Engineer: The target is a DUF4258 domain-containing protein from Rugosimonospora, possibly just one domain of it.

Target sequence: MRRHRRMVGNIIQERLARLSELSRSELEQQLGLPAEHLVMGEDQRPYLMTSVLMRRPDGSIWAHVYVATGGWDEVEPVIRSAALIR

Starting nanobody, numbered sequentially along the chain: QVQLVESGGGSVQAGGSLRLSCAASGNIFSLQQIGWFRQGPGKEREGVASILPTFRYPYYTDSVKGRFTISQDNAKNTIYLQMNSLKPEDTAMYFCAGIGRDWYLKNPGERWDYWGRGTQVTVSS

Structure prediction before any mutation:
Amino acid sequence: MRRHRRMVGNIIQERLARLSELSRSELEQQLGLPAEHLVMGEDQRPYLMTSVLMRRPDGSIWAHVYVATGGWDEVEPVIRSAALIR
Amino acid sequence: QVQLVESGGGSVQAGGSLRLSCAASGNIFSLQQIGWFRQGPGKEREGVASILPTFRYPYYTDSVKGRFTISQDNAKNTIYLQMNSLKPEDTAMYFCAGIGRDWYLKNPGERWDYWGRGTQVTVSS
């Protein structure tokens, strides 16, 4: 349980780190466009990850990351949101 | 708007099988995830199985793995739950539920916002 949650958290954090390396122009080109990735976890299971970038009214750009997986045979997705540009 | 309607519930003896259906009134692909929850007598509601309609990727809770199979029929906008080797512990009201494509606009705990009325499954010993 705790190991799986940490592993999924690391997958999400790696995606956020990649997005944080993009320029504002690159992020703006992806606004509202879902990006889907298949990520192999340390448990040798596929984790299907969807991310979308959204601009908030204050001008900031946020990433929203959705991971739906049977890593723990759970039905609940893991969802995380973070600011990329403030 | 998507409406979810369950069917296929009933009574069966332990070791038996049932197949539940959940028909989506709209386009099943308008959902990010769709699946089954259940609530037994005196118990909290729990997830059972779900599928990502776009990816056809299934998930199961441990207690049903190997006994239950979720599937989808895109032409009928319907998912199924084949329940084999049923146990008295599987006795519950079974609900079809879905997460919309707007999941990122919802607070935690509010993302499963489409729910059916439920169908009763009773497994006698």
């Amino acid at each position: 349980m705790r190991r799986h949650r940490r592993m999924v958290g690391n997958i999400i954090q790696e995606r956020l780190a990649r997005l944080s390396e993009l320029s504002r122009s690159e992020l703006e080109q992806q606004l509202g466009l879902p990006a889907e990735h298949l990520v192999m976890g340390e448990d040798q299971r596929p984790y299907l990850m969807t991310s979308v970038l959204m601009r908030r009214p204050d001008g900031s750009i946020w990433a929203h990351v959705y991971v739906a997986t049977g890593g723990w045979d759970e039905v609940e997705p893991v969802i995380r949101s973070a600011a990329l540009i403030r | 708007q998507v409406q979810l309607v369950e069917s296929g519930g009933g009574s069966v003896q332990a070791g038996g099988s049932l197949r539940l259906s959940c028909a989506a009134s709209g386009n099943i692909f308008s959902l990010q995830q769709i699946g089954w929850f259940r609530q037994g007598p005196g118990k909290e509601r729990e997830g059972v199985a779900s599928i990502l309609p776009t990816f056809r990727y299934p998930y199961y809770t441990d207690s049903v793995k190997g006994r239950f199979t979720i599937s989808q029929d895109n032409a009928k906008n319907t998912i199924y739950l084949q329940m084999n080797s049923l146990k008295p512990e599987d006795t519950a009201m079974y609900f079809c539920a879905g997460i919309g494509r707007d999941w990122y606009l919802k607070n935690p705990g509010e993302r499963w916002d489409y729910w059916g009325r439920g169908t009763q499954v009773t497994v006698s010993s």

Analyst: All structures and outcomes here are computed predictions, untested by experiment.

Engineer: Will Tyr59→Ala in CDR2 with Tyr104→Ser in CDR3 let the binder engage the target more strongly?

Analyst: No, far less strongly, by prediction. Tyr59 hydrogen-bonds to the backbone of target Ala68 and lies along the Ala68–Gly70 loop, while Tyr104 covers target Val52, Met54 and His64. With both rings gone, no reliable bound arrangement emerges, and either loss could be responsible.

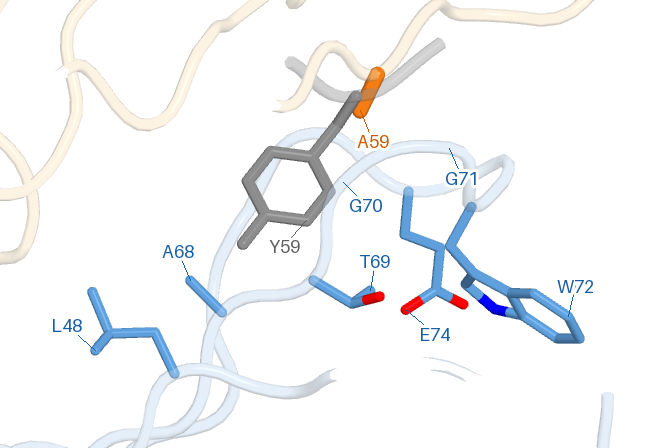
Tyr59→Ala near target Ala68, Thr69 and Gly70, with the old side chain gray, the new one orange and target residues blue. The close-ups each come from a single predicted structure, whose polar contacts are dashed; a bond that most other predictions lack is treated as absent in the text.

Engineer: Would you expect Leu52→Tyr in CDR2 with Trp103→Asp in CDR3 to destabilise the complex?

Analyst: Yes, it is likely to be severely destabilised. Binder Leu52 rests against target Leu48 and Ala68, and Trp103 spans target His64, Val65, Tyr66 and Ile79. The variant has no dependable placement. Aspartate plausibly suits that largely nonpolar surface poorly, but the bulkier tyrosine could also interfere.

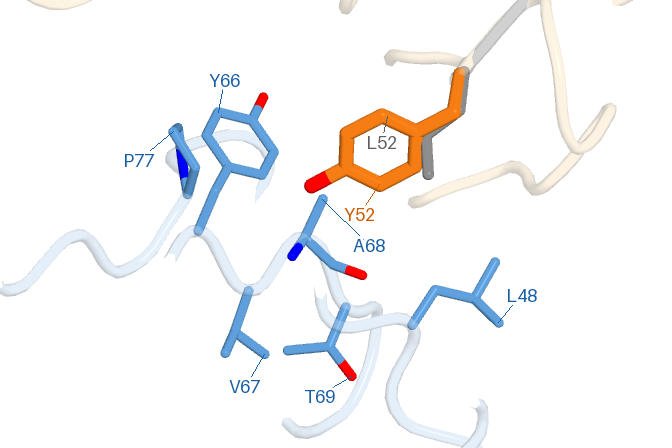
Leu52→Tyr beside target Leu48, Tyr66 and Ala68.

Engineer: Is binding enhanced by Gln33→Leu in CDR1 with Tyr57→Ile in CDR2?

Analyst: No, predicted binding is greatly diminished, and the docking becomes uncertain. Binder Gln33 hydrogen-bonds to target Tyr66 and the Val75 backbone, which a leucine side chain cannot do. Tyr57, which leans on target Pro46, changes too, so the cause stays open.

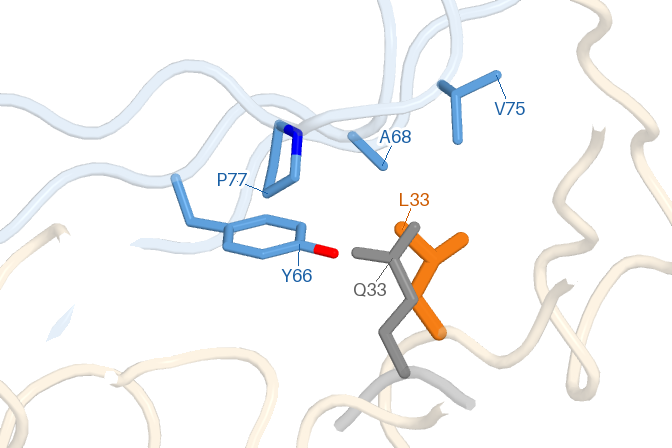
Gln33→Leu beside target Tyr66 and Val75.

Engineer: What do Tyr57→His and Tyr104→Asn together do to the strength of the complex?

Analyst: They weaken it sharply in the prediction, leaving no trustworthy pose. Smaller polar groups replace the ring on target Pro46 and the ring over target Val52, Met54 and His64. This pairing cannot separate their effects.

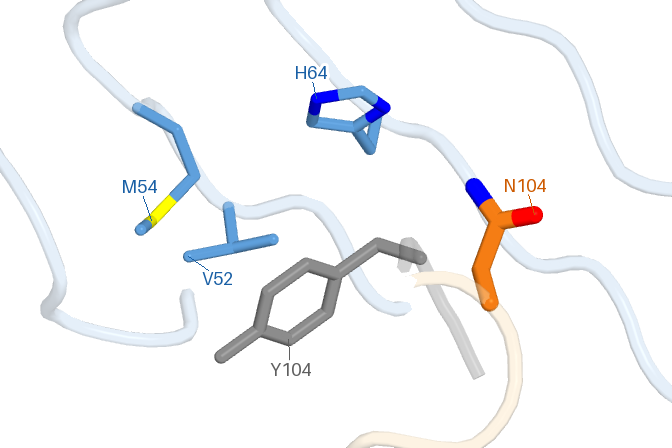
Tyr104→Asn near target Val52, Met54 and His64.

Engineer: Is Tyr104→Gln alone an upgrade or a downgrade for binding?

Analyst: A large predicted downgrade. This single change is enough to leave the binder without a convincing placement. A flexible amide is probably a poor substitute for a broad ring against the target's greasy Val52 and Met54.

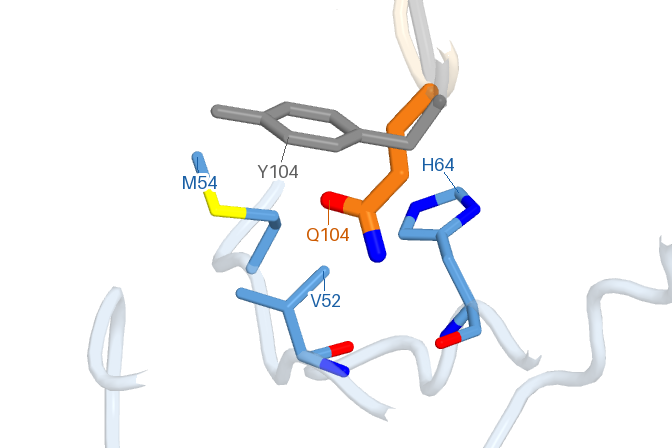
Tyr104→Gln near target Val52, Met54 and His64.

Engineer: Is Tyr104→Lys likely to make the binder stickier?

Analyst: No, likely far less sticky, again without a reliable pose. Lysine offers a hydrocarbon stem, but it is narrow and ends in a charge. Every replacement tried here is polar and nonaromatic, which suggests that the target's Val52–Met54 patch favors a broad, water-avoiding surface.

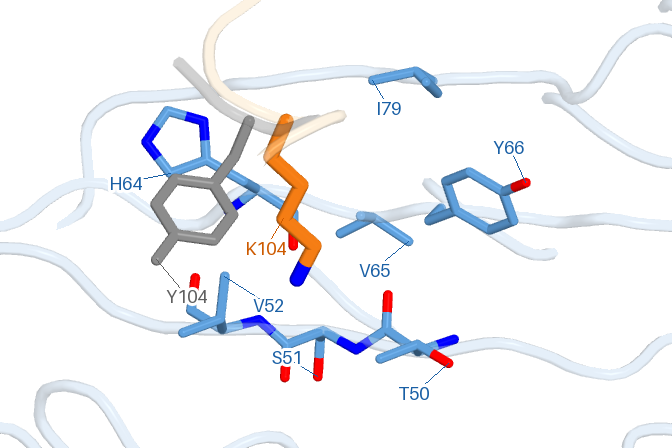
Tyr104→Lys with target Val52, His64 and Tyr66 among the surrounding residues.

Engineer: Will Arg111→Lys in CDR3 let the binder engage more strongly?

Analyst: No, less strongly in the model. Arg111 lies against target Ile79, whereas lysine only grazes target Glu74. The binder shifts: its Gln33 bonds to the target's Gly70 backbone and its Phe37 meets target Trp72, but its Leu52 leaves target Leu48. Keeping the positive charge is apparently not enough.

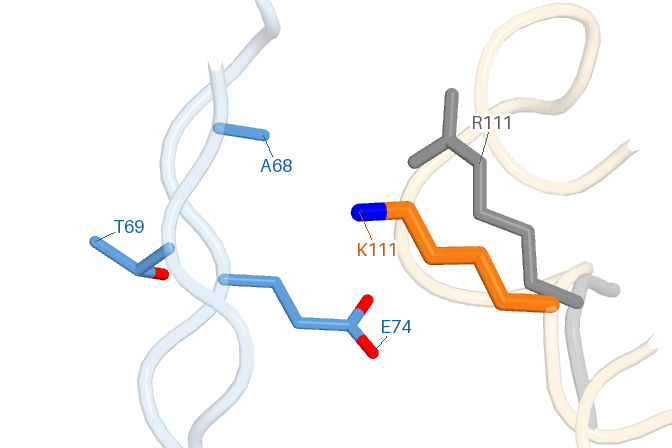
Arg111→Lys with target Ala68, Thr69 and Glu74.

Engineer: Would you expect Ser50→Arg with Tyr59→Val, both in CDR2, to destabilise the complex?

Analyst: Yes, it is likely destabilised. Binder Ser50 only brushes target Val75, while arginine bonds to the backbone of target Gly70 and Gly71 and contacts Trp72. But valine gives up Tyr59's hold on the Ala68–Gly70 loop, the pose shifts, and binder Phe55 loses target Leu48. New hydrogen bonds need not mean a better interface.

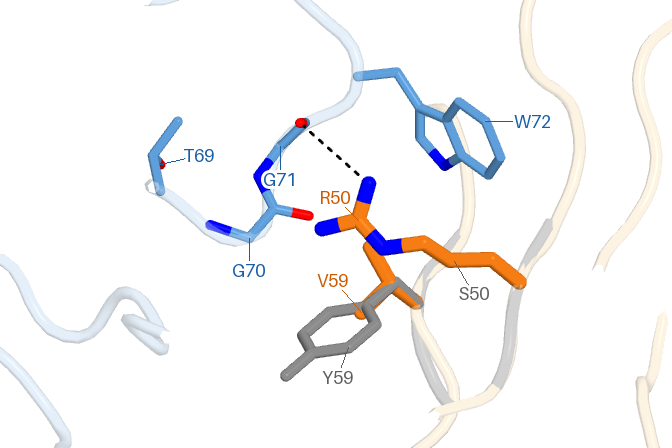
Tyr59→Val and Ser50→Arg near target Gly70, Gly71 and Trp72.

Engineer: Is binding enhanced by Tyr57→Thr?

Analyst: Yes, it is predicted to be enhanced, and this becomes the best design so far. Tyrosine's contact with target Pro46 disappears, and threonine makes no consistent contact in its place. The contacts don't explain the gain, but the ring appears dispensable.

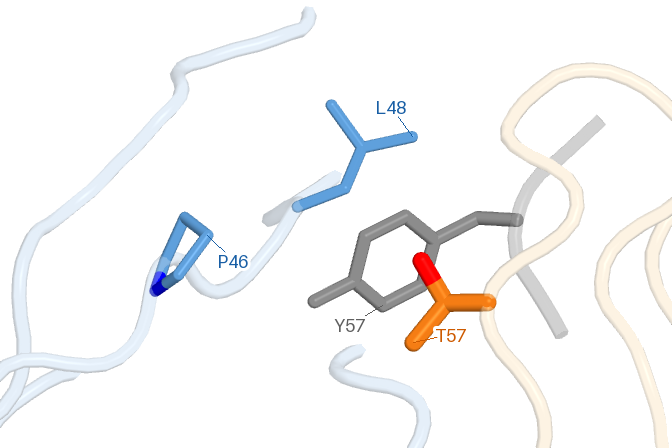
Tyr57→Thr near target Pro46 and Leu48.

Engineer: With Thr57 carried forward, what do Tyr59→Ser and, in CDR3, Trp112→Ser do to the strength of the complex?

Analyst: They are predicted to weaken it greatly, with no secure docking. Tyr59 covers target Ala68 and Thr69, and Trp112 both presses against and hydrogen-bonds to target Glu76. Serine is probably too short for these jobs, though neither change is isolated.

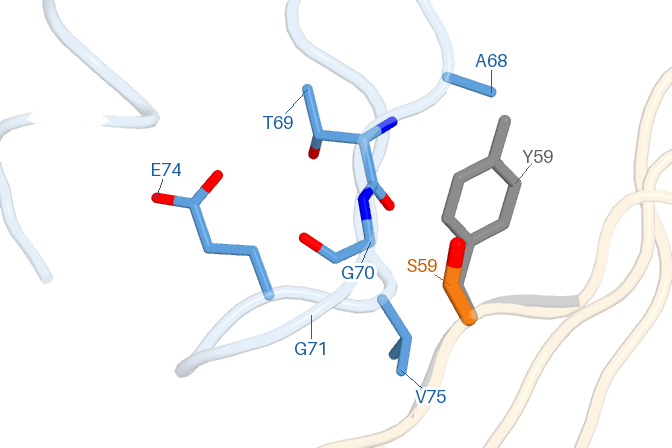
Tyr59→Ser near target Ala68, Thr69 and Gly70.

Engineer: Is Tyr59→Phe an upgrade or a downgrade?

Analyst: Neither; the prediction is a sideways move, so it is not kept. Phenylalanine loses the hydrogen bond to target Ala68 but still sits against Ala68 and Thr69, and reaches Trp72 and Val75. Binder Lys65 also bonds to the target's Trp72 backbone. The hydroxyl seems expendable when other contacts compensate.

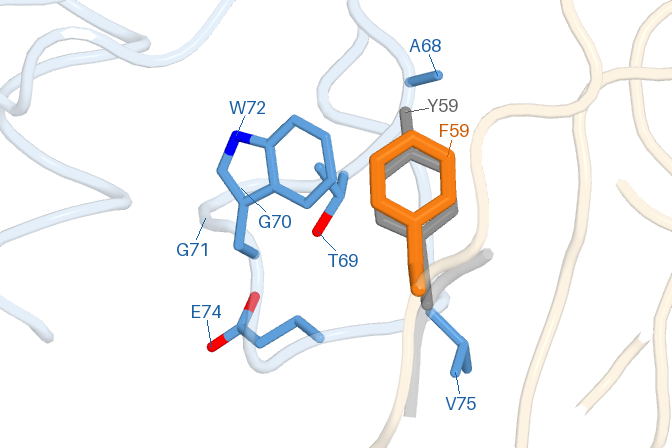
Tyr59→Phe beside target Ala68, Thr69, Trp72 and Val75.

Engineer: Is Arg111→Gly likely to make the binder stickier?

Analyst: No, likely much less sticky, and its placement becomes unreliable. Glycine has no side chain to lay on target Ile79, and its extra backbone freedom may also loosen CDR3.

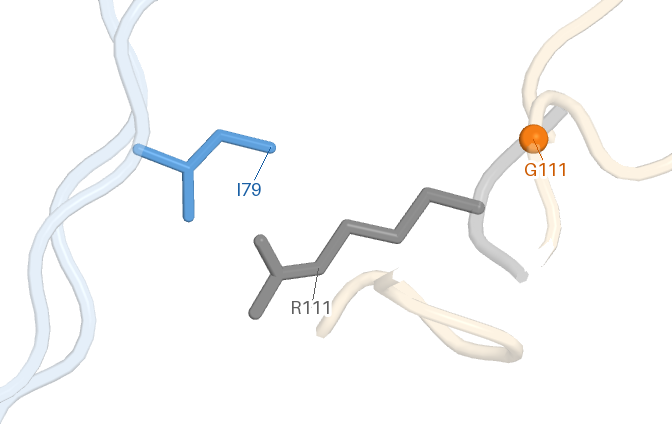
Arg111→Gly near target Ile79.

Engineer: Will Ser50→Asp with Leu105→Ile in CDR3 let the binder engage more strongly?

Analyst: No, modelled engagement is weaker. In the best design so far, Ser50 bonds to the backbone of target Val75 and Leu105 skims target Met54. The variant docks differently, with aspartate forming a salt bridge to target Arg56 and touching Pro57, and isoleucine meeting target Leu33. These contacts belong to another pose, so they don't reinforce the original interface.

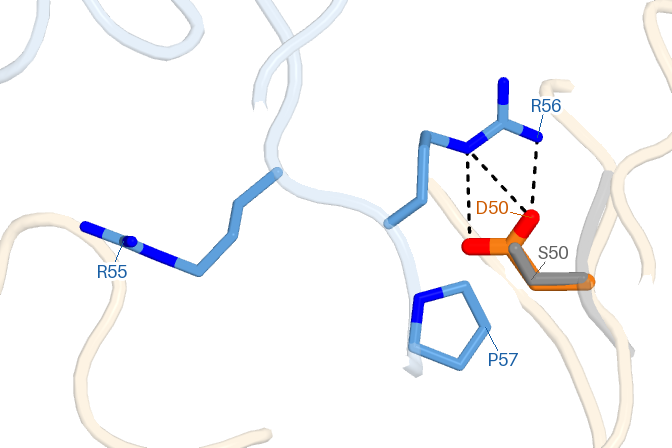
Ser50→Asp with target Arg55, Arg56 and Pro57.

Engineer: Would you expect Trp103→Tyr to destabilise the complex?

Analyst: Yes, a large destabilisation is predicted, with no credible pose. Tryptophan here reaches across target Thr50, His64, Val65, Tyr66 and Ile79. Since even another aromatic falls short, the size and shape of its fused rings probably matter.

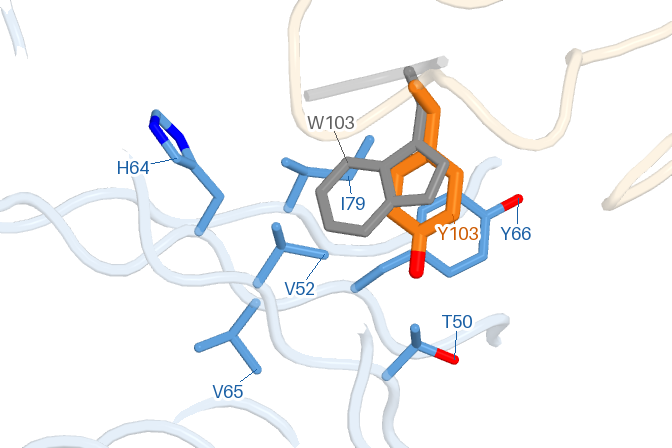
Trp103→Tyr among target Thr50, His64, Val65, Tyr66 and Ile79.

Engineer: Is binding enhanced by Tyr59→Arg with Trp112→Arg?

Analyst: No, computed binding is heavily diminished. Arginine might seem a natural partner for target Glu76, but the variant finds no dependable fit. Charged, flexible chains presumably cannot replace the combined ring packing on Glu76 and on target Ala68 and Thr69, though their separate costs are unknown.

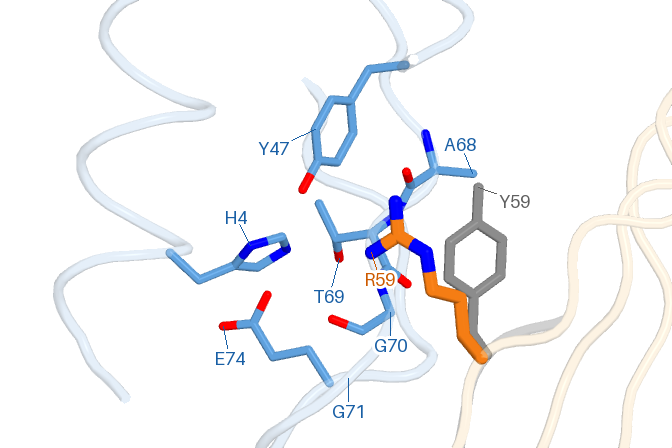
Tyr59→Arg near target Ala68, Thr69 and Glu74.

Engineer: What does Tyr59→Leu do to the strength of the complex?

Analyst: It strengthens it in the prediction, giving a new best design so far. Leucine gives up the hydrogen bond but nestles against target Leu48, Ala68, Thr69 and Gly70. Nearby, binder Thr54 and Phe55 gain contact with target Glu36, and Phe55 with target His37. A medium-sized nonpolar side chain may let CDR2 settle better than either ring does.

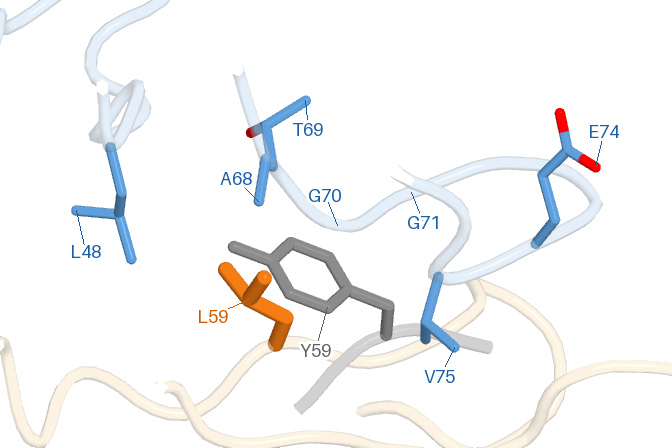
Tyr59→Leu beside target Leu48, Ala68, Thr69 and Gly70.

Engineer: Keeping Thr57 and Leu59, is Thr54→Glu in CDR2 an upgrade or a downgrade?

Analyst: A predicted downgrade. Threonine rests on target Glu36, so glutamate brings like charges together. Repulsion probably disturbs the loop: binder Phe55 loses target His37, and Leu59 loses target Leu48, as does Thr57, which touches it in the best design so far.

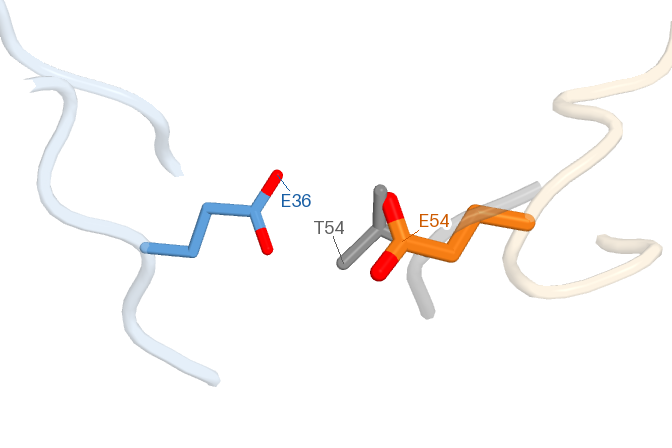
Thr54→Glu beside target Glu36.

Engineer: Is Ile99→Val in CDR3 likely to make the binder stickier?

Analyst: No, likely less sticky. Isoleucine touches target Tyr66 and Pro77, while valine, one carbon smaller, keeps only Tyr66. Binder Trp112 also loses its packing on target Glu76, and binder Asp62 leaves target Gly71. That extra reach seems to help seat the neighbouring contacts.

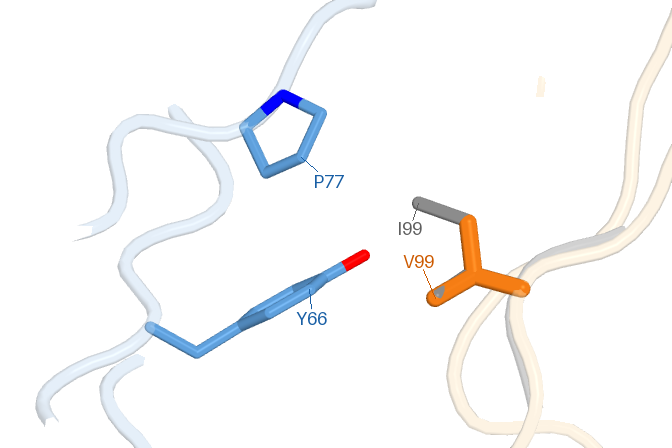
Ile99→Val beside target Tyr66 and Pro77.

Engineer: Will Leu52→Val with Arg111→Val let the binder engage more strongly?

Analyst: Yes, more strongly by prediction, and both are kept. Binder Val52 lets go of target Leu48 and only grazes Ala68, while Val111 preserves the contact with target Ile79. Binder Pro108 joins it there, Ser50 bonds to the target's Val75 backbone, and Phe55 gains target Pro46, although the CDR2 contacts with target Glu36 and His37 go. Neither change can be credited alone. Still, given lysine and glycine at 111, covering Ile79 seems to matter more than charge.

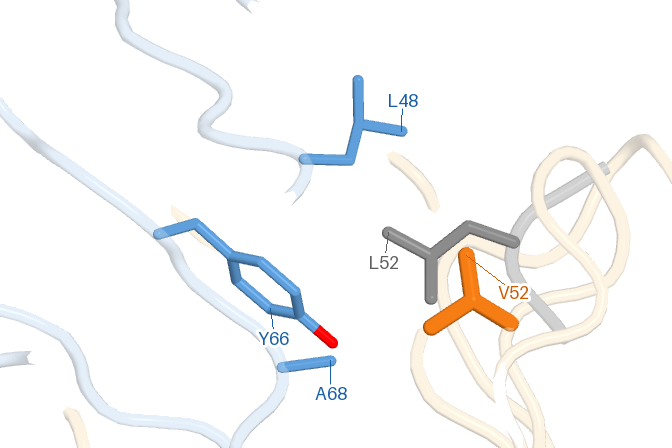
Leu52→Val near target Leu48, Tyr66 and Ala68.

Engineer: Which design is best overall?

Analyst: That last one, carrying Leu52→Val, Tyr57→Thr, Tyr59→Leu and Arg111→Val. It is predicted to bind far better than the start, with a confidently modelled interface.

Final sequence: QVQLVESGGGSVQAGGSLRLSCAASGNIFSLQQIGWFRQGPGKEREGVASIVPTFRTPLYTDSVKGRFTISQDNAKNTIYLQMNSLKPEDTAMYFCAGIGRDWYLKNPGEVWDYWGRGTQVTVSS

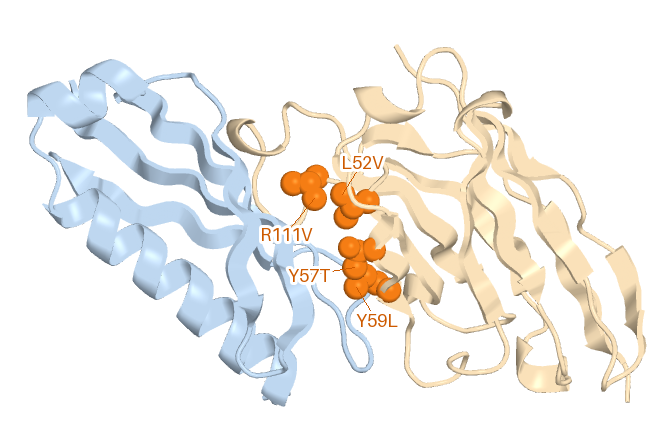
The whole final complex, with the target pale blue, the binder pale orange and side chains that differ from the start as orange spheres.

Engineer: What does this target want from a binder?

Analyst: The predictions favor large aromatics on its strands: Trp103 across target Thr50, Val52, His64 to Tyr66 and Ile79, and Tyr104 over target Val52, Met54 and His64. Around them, they favor well-sized nonpolar side chains: Ile99 reaching target Tyr66 and Pro77, Leu59 against target Ala68 and Thr69, and, less certainly, Val111 on target Ile79. Binder position 57 does well with a small threonine, and position 52 accepts valine, at least alongside Val111.

Other modelled contacts look worth preserving, though no single change tests them. Binder Gln33 bonds to target Tyr66 and the Val75 backbone, Ser50 to that same backbone, and Trp112 to target Glu76. Binder Phe55 covers target Leu38, Pro46 and Leu48, and Arg101 forms a salt bridge with target Glu36.

The predictions argue against shrinking Trp103 or Ile99, putting polar nonaromatic residues at 104, using glycine or lysine at 111, and placing a negative charge at 54, beside target Glu36.